The target was a bacterial HTH AsnC-type domain-containing protein, and the binder a nanobody. The site lay across two helical stretches of the target and the loop residues beside them.

Target sequence: MDKIDRQILTILSQNSKLTNKEIGAIIHLTGQAVGNRIAHLQQNGTIQRFKIEIKYSQTQFIRVFMDSNKYKDFEHFANAYQEVTAVYKVSGQACYLLVSHFAGNTLAEFIEALSKWARYSVETVIADKTVPVKIDDSFTN

Starting nanobody: QVQLQESGGGLVQAGGSLRLSCAVSGITISNYPMYWYRQAPGKQRELVAIITKRGSAWYADSAKGRFTISRDNTKNTVYLQMDNLKPEDTAVYYCNAHNRDGEYWGQGTQVTVSS

Structure prediction before any mutation:
Amino acid sequence: MDKIDRQILTILSQNSKLTNKEIGAIIHLTGQAVGNRIAHLQQNGTIQRFKIEIKYSQTQFIRVFMDSNKYKDFEHFANAYQEVTAVYKVSGQACYLLVSHFAGNTLAEFIEALSKWARYSVETVIADKTVPVKIDDSFTN
Amino acid sequence: QVQLQESGGGLVQAGGSLRLSCAVSGITISNYPMYWYRQAPGKQRELVAIITKRGSAWYADSAKGRFTISRDNTKNTVYLQMDNLKPEDTAVYYCNAHNRDGEYWGQGTQVTVSS
Repeated sequence: MDKIDRQILTILSQNSKLTNKEIGAIIHLTGQAVGNRIAHLQQNGTIQRFKIEIKYSQTQFIRVFMDSNKYKDFEHFANAYQEVTAVYKVSGQACYLLVSHFAGNTLAEFIEALSKWARYSVETVIADKTVPVKIDDSFTN
Repeated sequence: QVQLQESGGGLVQAGGSLRLSCAVSGITISNYPMYWYRQAPGKQRELVAIITKRGSAWYADSAKGRFTISRDNTKNTVYLQMDNLKPEDTAVYYCNAHNRDGEYWGQGTQVTVSS
């Protein structure tokens, strides 16, 4: 993966609705050249998929400490909930880290169901302090 | 006392359909996720489908596209609609519920799919 591929990935990570021509204008390539590079990045698996960034009203990080060795069944349980958007098997003290977006009393309902599988800790996001990456004229030169 | 009673199993030819029912007493299913498991002879019990309190569902890869889990909270009953059945689906099917006090299982219903 070369410098031009990294520039394309940075631009797409900020706005994936840009056309190949618009990306090309930023990095001084034709739309066709950009399109060919994107197709190659998809074919070799560097680009897995395109998705949107959703602003959720609530976000929780839930550490899961399994009570049993029923790991696969737990993973299926967690993935049955639409509010659970990520299930990570982790190497630290916890067995899993869940990213979830339960609102209102639905968190308590999930936690009641979760307690059959595992002990847990819940951290609810108070504020997102991430600074977005900007696309600027530095790519045009 | 909590009881889960499966019904609707039986003998069916490959490509056929069955609808399993799980009638529940002693608890109100509207408060719980509900599960279907199956166990084929000589194999470990495996999870087939999950339905959450709010109706979201998960399916095992072997069942996806062919099976549909549903719930009717007014009848306190969970269903598993099984379409396009294959000989590999032959198993005892179990309904299951979990809460903080424990785990509840039905006695199971036999499903046999002939080729």

Numbering runs sequentially along each chain, not by an antibody scheme. All structures and outcomes here were computed by prediction, not measured in an assay.

At the start, the binder's CDR2 residues Ile50, Thr52 and Trp58 covered target His76, Phe77, Ala80 and Tyr81. Along the other helix, binder Pro33, Tyr35 and His98 met target Ala113, Lys116 and Trp117, while binder Lys53 formed a salt bridge with target Glu109. Each design was made from the best one so far, called the parent.

## Design 1: R54L and R100E

The predicted effect of R54L with R100E was a decrease in binding. In CDR2, Arg54 had rested against target Thr106, whereas leucine only grazed target Glu83. In CDR3, Glu100 put a negative charge near target Glu112, and binder His98 lost its packing against target Trp117. Charge repulsion was a plausible cause, though the lost packing may also have mattered. The parent was kept.

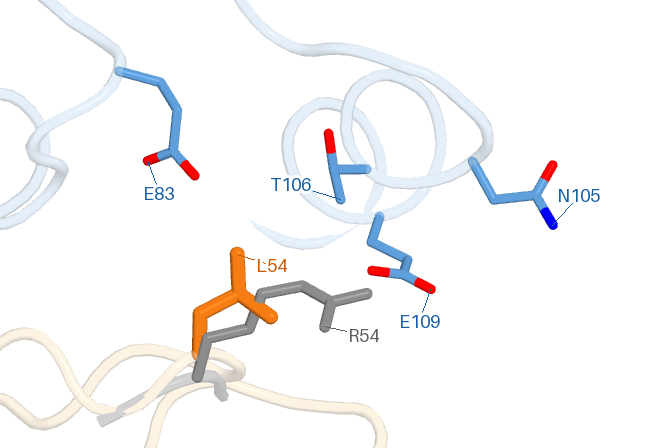
R54L near target Glu83, Thr106 and Glu109, with the old side chain in gray, the new one in orange and target residues in blue. In every panel, a dashed line is a polar contact in that particular model; the discussion ignores those that don't recur across predictions.

## Design 2: Y35H and H98N

With Y35H and H98N, binding was expected to be far poorer, and neither was retained. In the parent, Tyr35 of CDR1 and His98 of CDR3 both lay against target Trp117, with His98 also meeting target Lys116. The variant could not be placed reliably, so it was only an inference that the smaller side chains left this patch poorly covered.

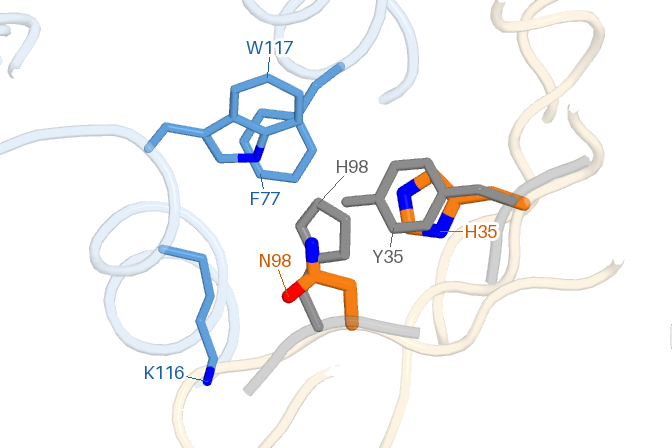
Y35H and H98N with target Phe77, Lys116 and Trp117.

## Design 3: S56Y and R100K

For S56Y with R100K, predicted binding was essentially flat. Ser56 in CDR2 had scarcely reached the target; tyrosine lay against target Tyr81 and Gln82 and hydrogen-bonded to the latter. The backbone of binder Lys100 bonded to target Glu112. However, binder Ile50 and Trp58 came off target Ala80, so gains and losses may have cancelled. The parent stayed.

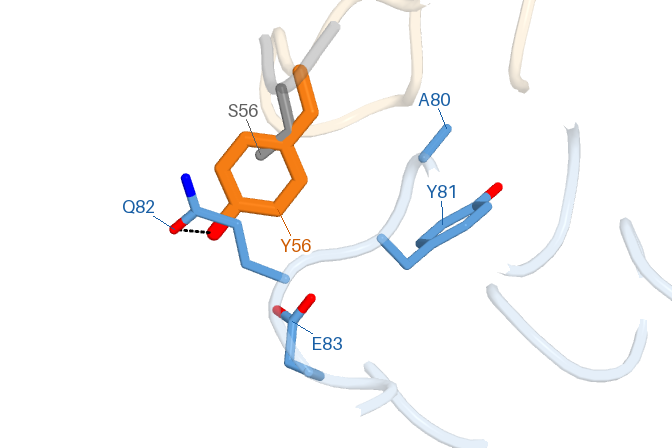
S56Y beside target Ala80, Tyr81 and Gln82.

## Design 4: S56R and W58N

Together, the CDR2 replacements S56R and W58N increased the binder's predicted affinity. Arg56 packed against and hydrogen-bonded to target Gln82, which serine had only brushed. Asn58 kept the tryptophan's contacts with target His76 and Ala80 and added a hydrogen bond to His76. Elsewhere, the backbone of binder Tyr59 bonded to target His76, and binder Tyr35 and Tyr37 engaged target Lys116. This edge of the site seemed to suit polar partners, although neither replacement could be credited alone. The design became the parent.

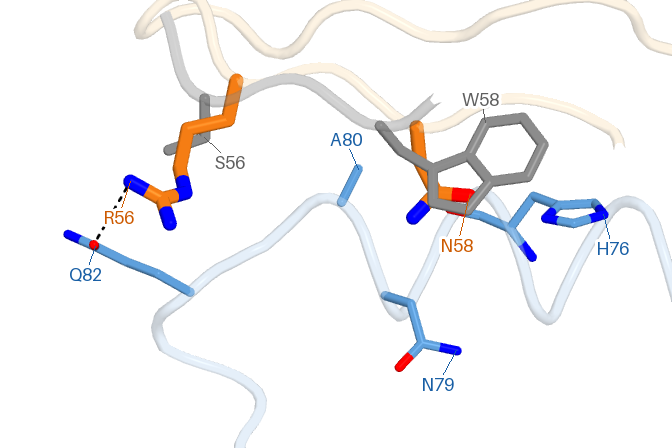
S56R and W58N with target His76, Ala80 and Gln82.

## Design 5: Y35M and Y59I

The computed change for Y35M with Y59I was a large decrease in binding, so both were dropped. Binder Tyr35 had been sitting against target Phe77 and Lys116, and binder Tyr59 had bonded through its backbone to target His76. No dependable complex emerged. Flexible methionine may have been a poor substitute for a flat ring, or branched isoleucine may have disturbed the local backbone.

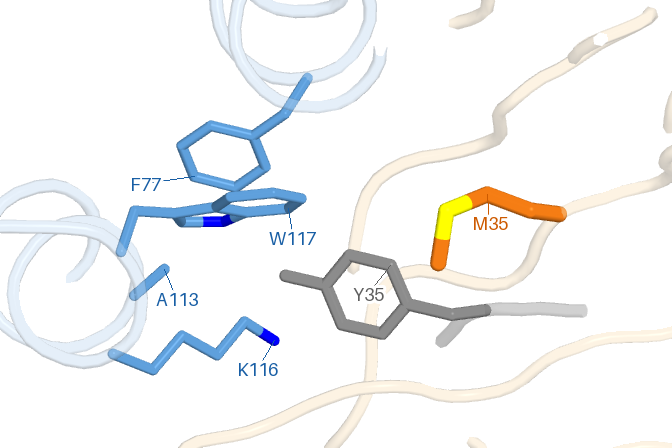
Y35M among target Phe77, Ala113, Lys116 and Trp117.

## Design 6: R100K and E103D

With R100K and E103D in CDR3, binding was predicted to be better, and both were carried forward in the new parent. Each conserved its charge and its contact: Lys100 kept the backbone hydrogen bond that Arg100 by then made to target Glu112, and the shorter Asp103 kept the salt bridge to target Lys116. Binder Tyr37 switched from hydrogen bonding with that lysine to packing against it. These small differences did not explain the gain.

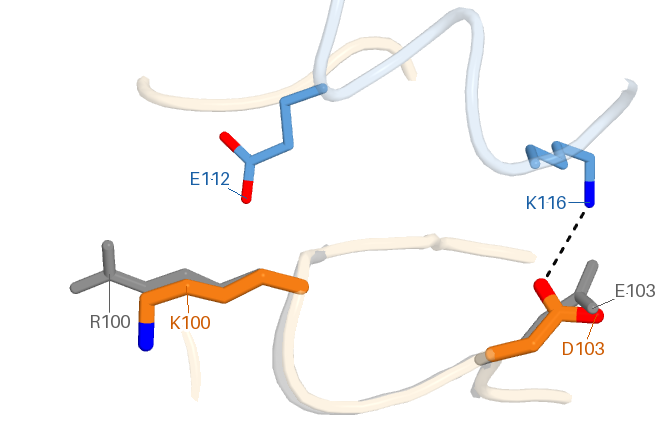
R100K and E103D with target Glu112 and Lys116.

## Design 7: Y32L and Y35L

For the CDR1 pair Y32L and Y35L, modelled binding was down. Leu32 gave up a marginal contact with target Glu112. Leu35 only skimmed target Trp117, where tyrosine had packed against target Phe77 and Lys116, and binder Tyr37 and Lys53 also lost packing. New contacts from binder Arg56 and Asn58 apparently did not compensate, suggesting that hydrophobicity alone was insufficient at position 35. The parent stood.

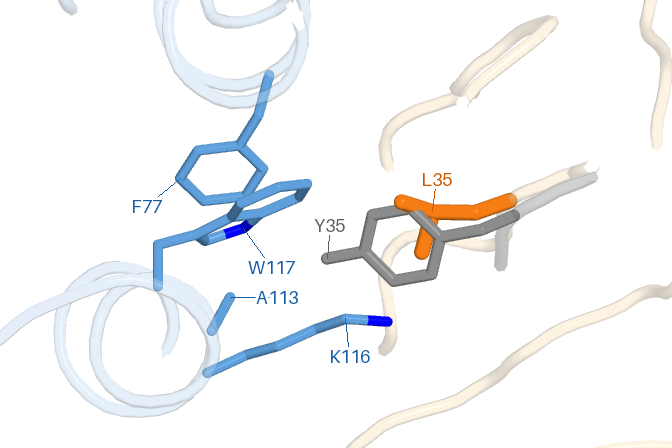
Y35L with target Phe77, Lys116 and Trp117.

## Design 8: A57L and H98L

Introducing A57L and H98L sharply decreased the predicted affinity, and the pair was discarded. Ala57 in CDR2 had made no consistent contact, but binder His98 had hydrogen-bonded to target Ser115 and the backbone of target Lys116 while packing against that lysine. A leucine side chain can make neither bond. That offered a possible explanation, though the variant's position on the target was uncertain.

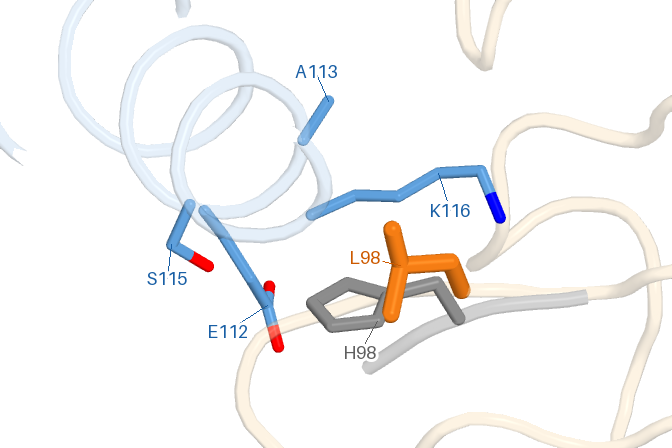
H98L laid onto the parent's pose, near target Ser115 and Lys116.

## Design 9: I50M and T52E

The predicted result of I50M with T52E was a steep fall in binding. In the parent's CDR2, Ile50 and Thr52 covered target Phe77, Ala80 and Tyr81, a largely nonpolar patch. Both compact, branched residues gave way to longer ones, and burying a glutamate there would probably be costly. With no trustworthy arrangement of the variant, this remained conjecture. Neither replacement was kept.

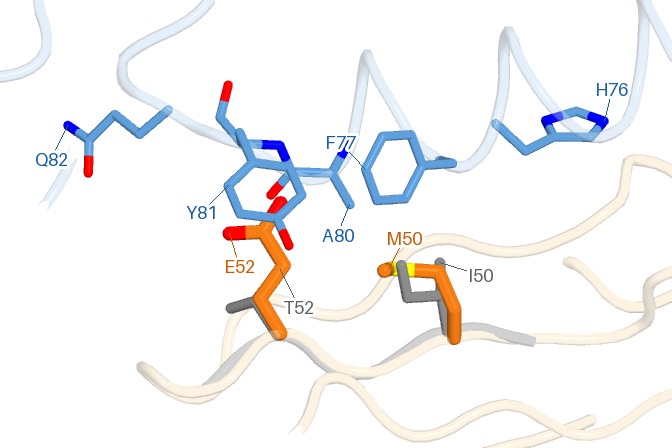
I50M and T52E superimposed on the parent's pose, with target Phe77, Ala80 and Tyr81.

## Design 10: P33I and Y35W

Once P33I and Y35W were made, binding was expected to be much poorer, and the parent remained. Both CDR1 residues actually touched more of the target: Ile33 reached Glu112 as well as Ala113, and Trp35 added Ala113 and Trp117 to the tyrosine's partners. But binder framework residues Gln44, Arg45 and Leu47 lost their hydrogen bonds to target Lys70 and Asp73. The extra bulk may have levered the framework away, a cost that new salt bridges elsewhere did not appear to repay.

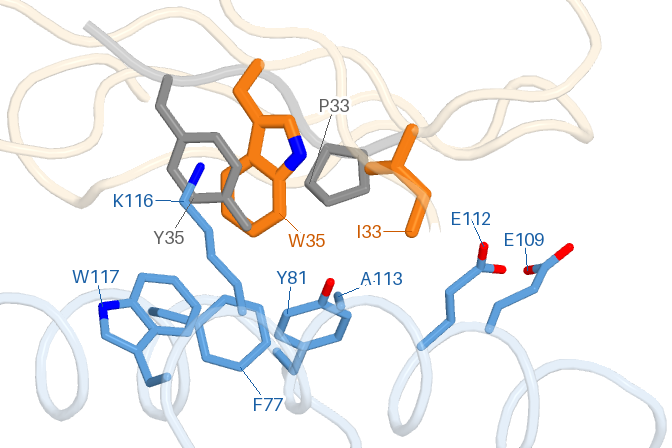
P33I and Y35W with target Phe77, Glu112, Ala113, Lys116 and Trp117.

## Design 11: N58F and H98D

For N58F with H98D, computed binding was far down, and the design was set aside. Binder Asn58 had hydrogen-bonded to the backbone of target His76, which a phenylalanine side chain cannot do. Aspartate removed the binder's His98 ring from beside target Ser115 and Lys116. Polar contacts on both helices were thus at risk, but the complex was too uncertain to show which mattered.

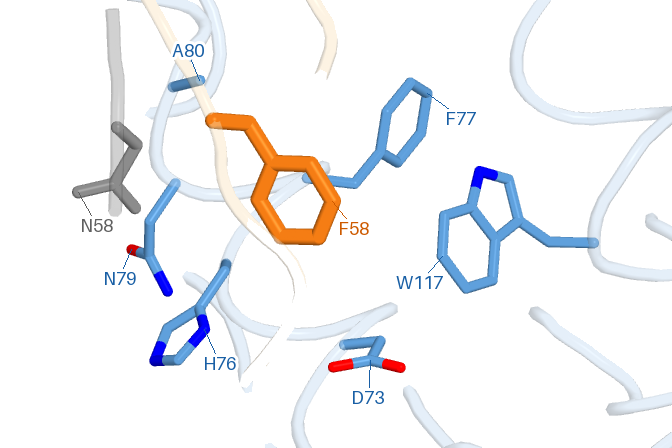
N58F near target His76, Asn79 and Ala80.

## Design 12: P33M and K100R

The replacements P33M and K100R greatly decreased the modelled affinity and were not adopted. Binder Pro33 had sat on target Ala113; methionine lay instead against target Phe77 and Tyr81. Binder Tyr35 lost target Phe77, and the framework lost contacts with target Lys116 and Lys70. Binder Arg100 kept its backbone bond to target Glu112 and had been tolerated earlier, so crowding by methionine seemed the likelier cause, though it was not tested alone.

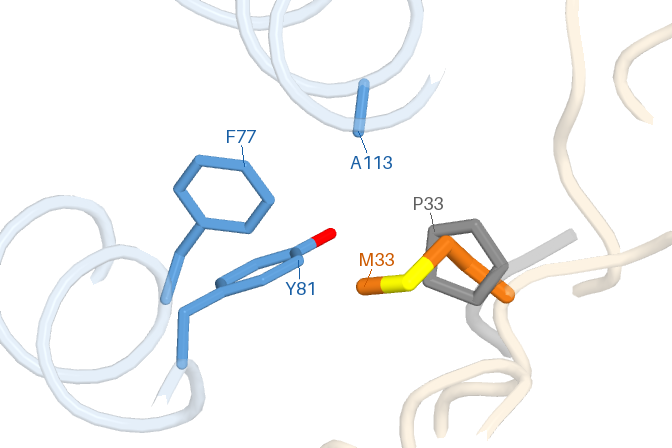
P33M with target Phe77, Tyr81 and Ala113.

## Design 13: R56L and N58Y

The predicted change for R56L with N58Y was a large loss of binding, leaving the parent in place. Binder Arg56 and Asn58 had hydrogen-bonded to the target backbone at Ala80 and His76, respectively, and the variant found no convincing placement. Since tryptophan had once fitted at position 58, size alone was an unlikely explanation; losing both polar side chains together may have mattered more.

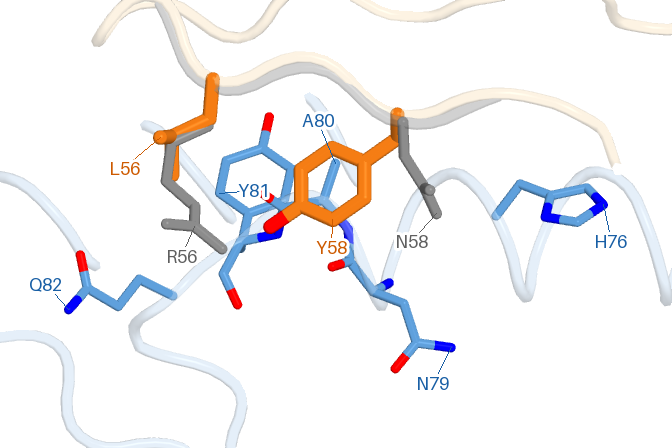
R56L and N58Y laid onto the parent's pose, beside target His76, Ala80 and Gln82.

## Design 14: Y35F and Y59N

With Y35F and Y59N, binding was predicted to be poorer. Binder Phe35 retained target Phe77 and Lys116 and added Trp117, while binder Asn59 preserved the backbone bond to target His76. The visible loss lay elsewhere, in the bond from the backbone of binder Leu47 to target Asp73. The local contacts did not account for the decline, and the parent was retained.

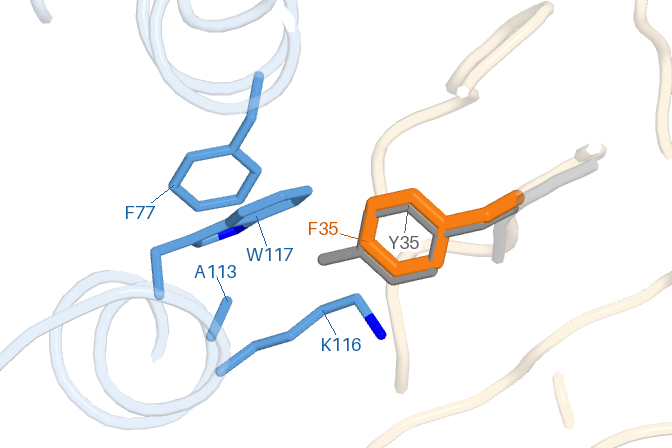
Y35F among target Phe77, Lys116 and Trp117.

## Design 15: K53R and H98E

For K53R with H98E, expected binding was down, and neither went forward. Binder Arg53 maintained the salt bridge to target Glu109. Binder Glu98 gained one with target Lys116 but lacked the histidine's hydrogen bonds to target Ser115 and the Lys116 backbone. Binder Pro33, Tyr35 and Tyr37 also lost packing. A complementary charge apparently could not make up for the poorer fit.

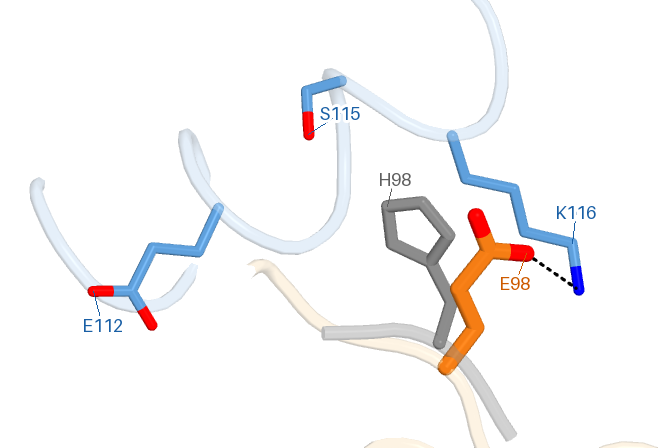
H98E with target Glu112, Ser115 and Lys116.

## Design 16: Y59H and H98T

Making Y59H and H98T decreased the binder's predicted affinity, so the parent was unchanged. His59 made only glancing contact with target His76, without the earlier backbone bond. Thr98 still lay against target Lys116 but lost the histidine's hydrogen bonds, perhaps for lack of reach. Binder Arg56 also lost its bond to the backbone of target Ala80, so the losses spanned both helices.

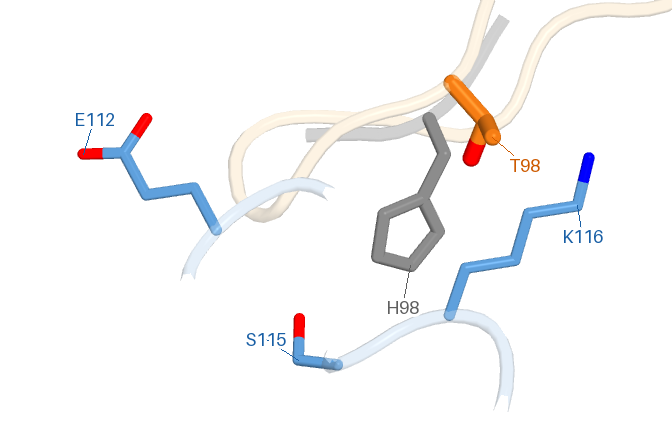
H98T beside target Glu112, Ser115 and Lys116.

## The resulting nanobody

The best was design 6, carrying S56R, W58N, R100K and E103D. It was predicted to bind far better than the starting nanobody, with moderate confidence in the modelled interface.

Final sequence: QVQLQESGGGLVQAGGSLRLSCAVSGITISNYPMYWYRQAPGKQRELVAIITKRGRANYADSAKGRFTISRDNTKNTVYLQMDNLKPEDTAVYYCNAHNKDGDYWGQGTQVTVSS

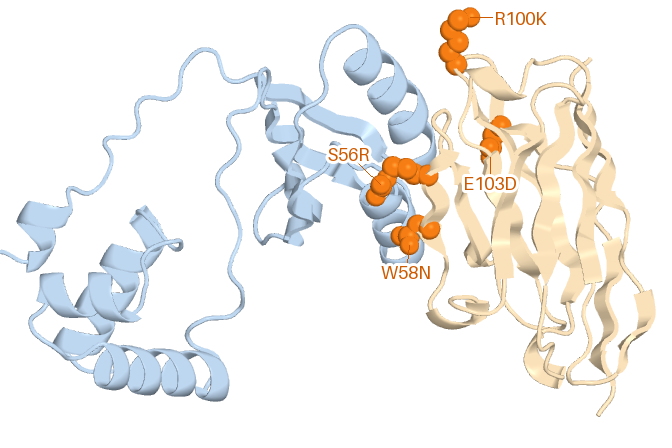
The whole final complex, with the target in pale blue, the binder in pale orange and side chains that differ from the start as orange spheres.

## What this target wanted

Replacements always came in pairs, so preferences at single positions remained inferences. The predictions favored a snug binder core: Pro33 on target Ala113, Tyr35 against target Phe77 and Lys116, and compact, uncharged Ile50 and Thr52 around target Ala80.

Around that core, they favored polar side chains, with binder Arg56 and Asn58 bonding to the target backbone and a positive residue at 53 facing target Glu109. Target Lys116 was a hub, held by binder Tyr37, Asn96, His98 and acidic Asp103. The backbones of binder Tyr59 and Lys100 added hydrogen bonds, as did the framework at target Lys70 and Asp73.

Every design that replaced binder Pro33, Tyr35 or His98 fared worse. The predictions also argued against acidic residues at binder positions 52 and 100, hydrophobic replacements for the polar pair at 56 and 58, and extra CDR1 bulk that gained local contact while the framework lost its hold.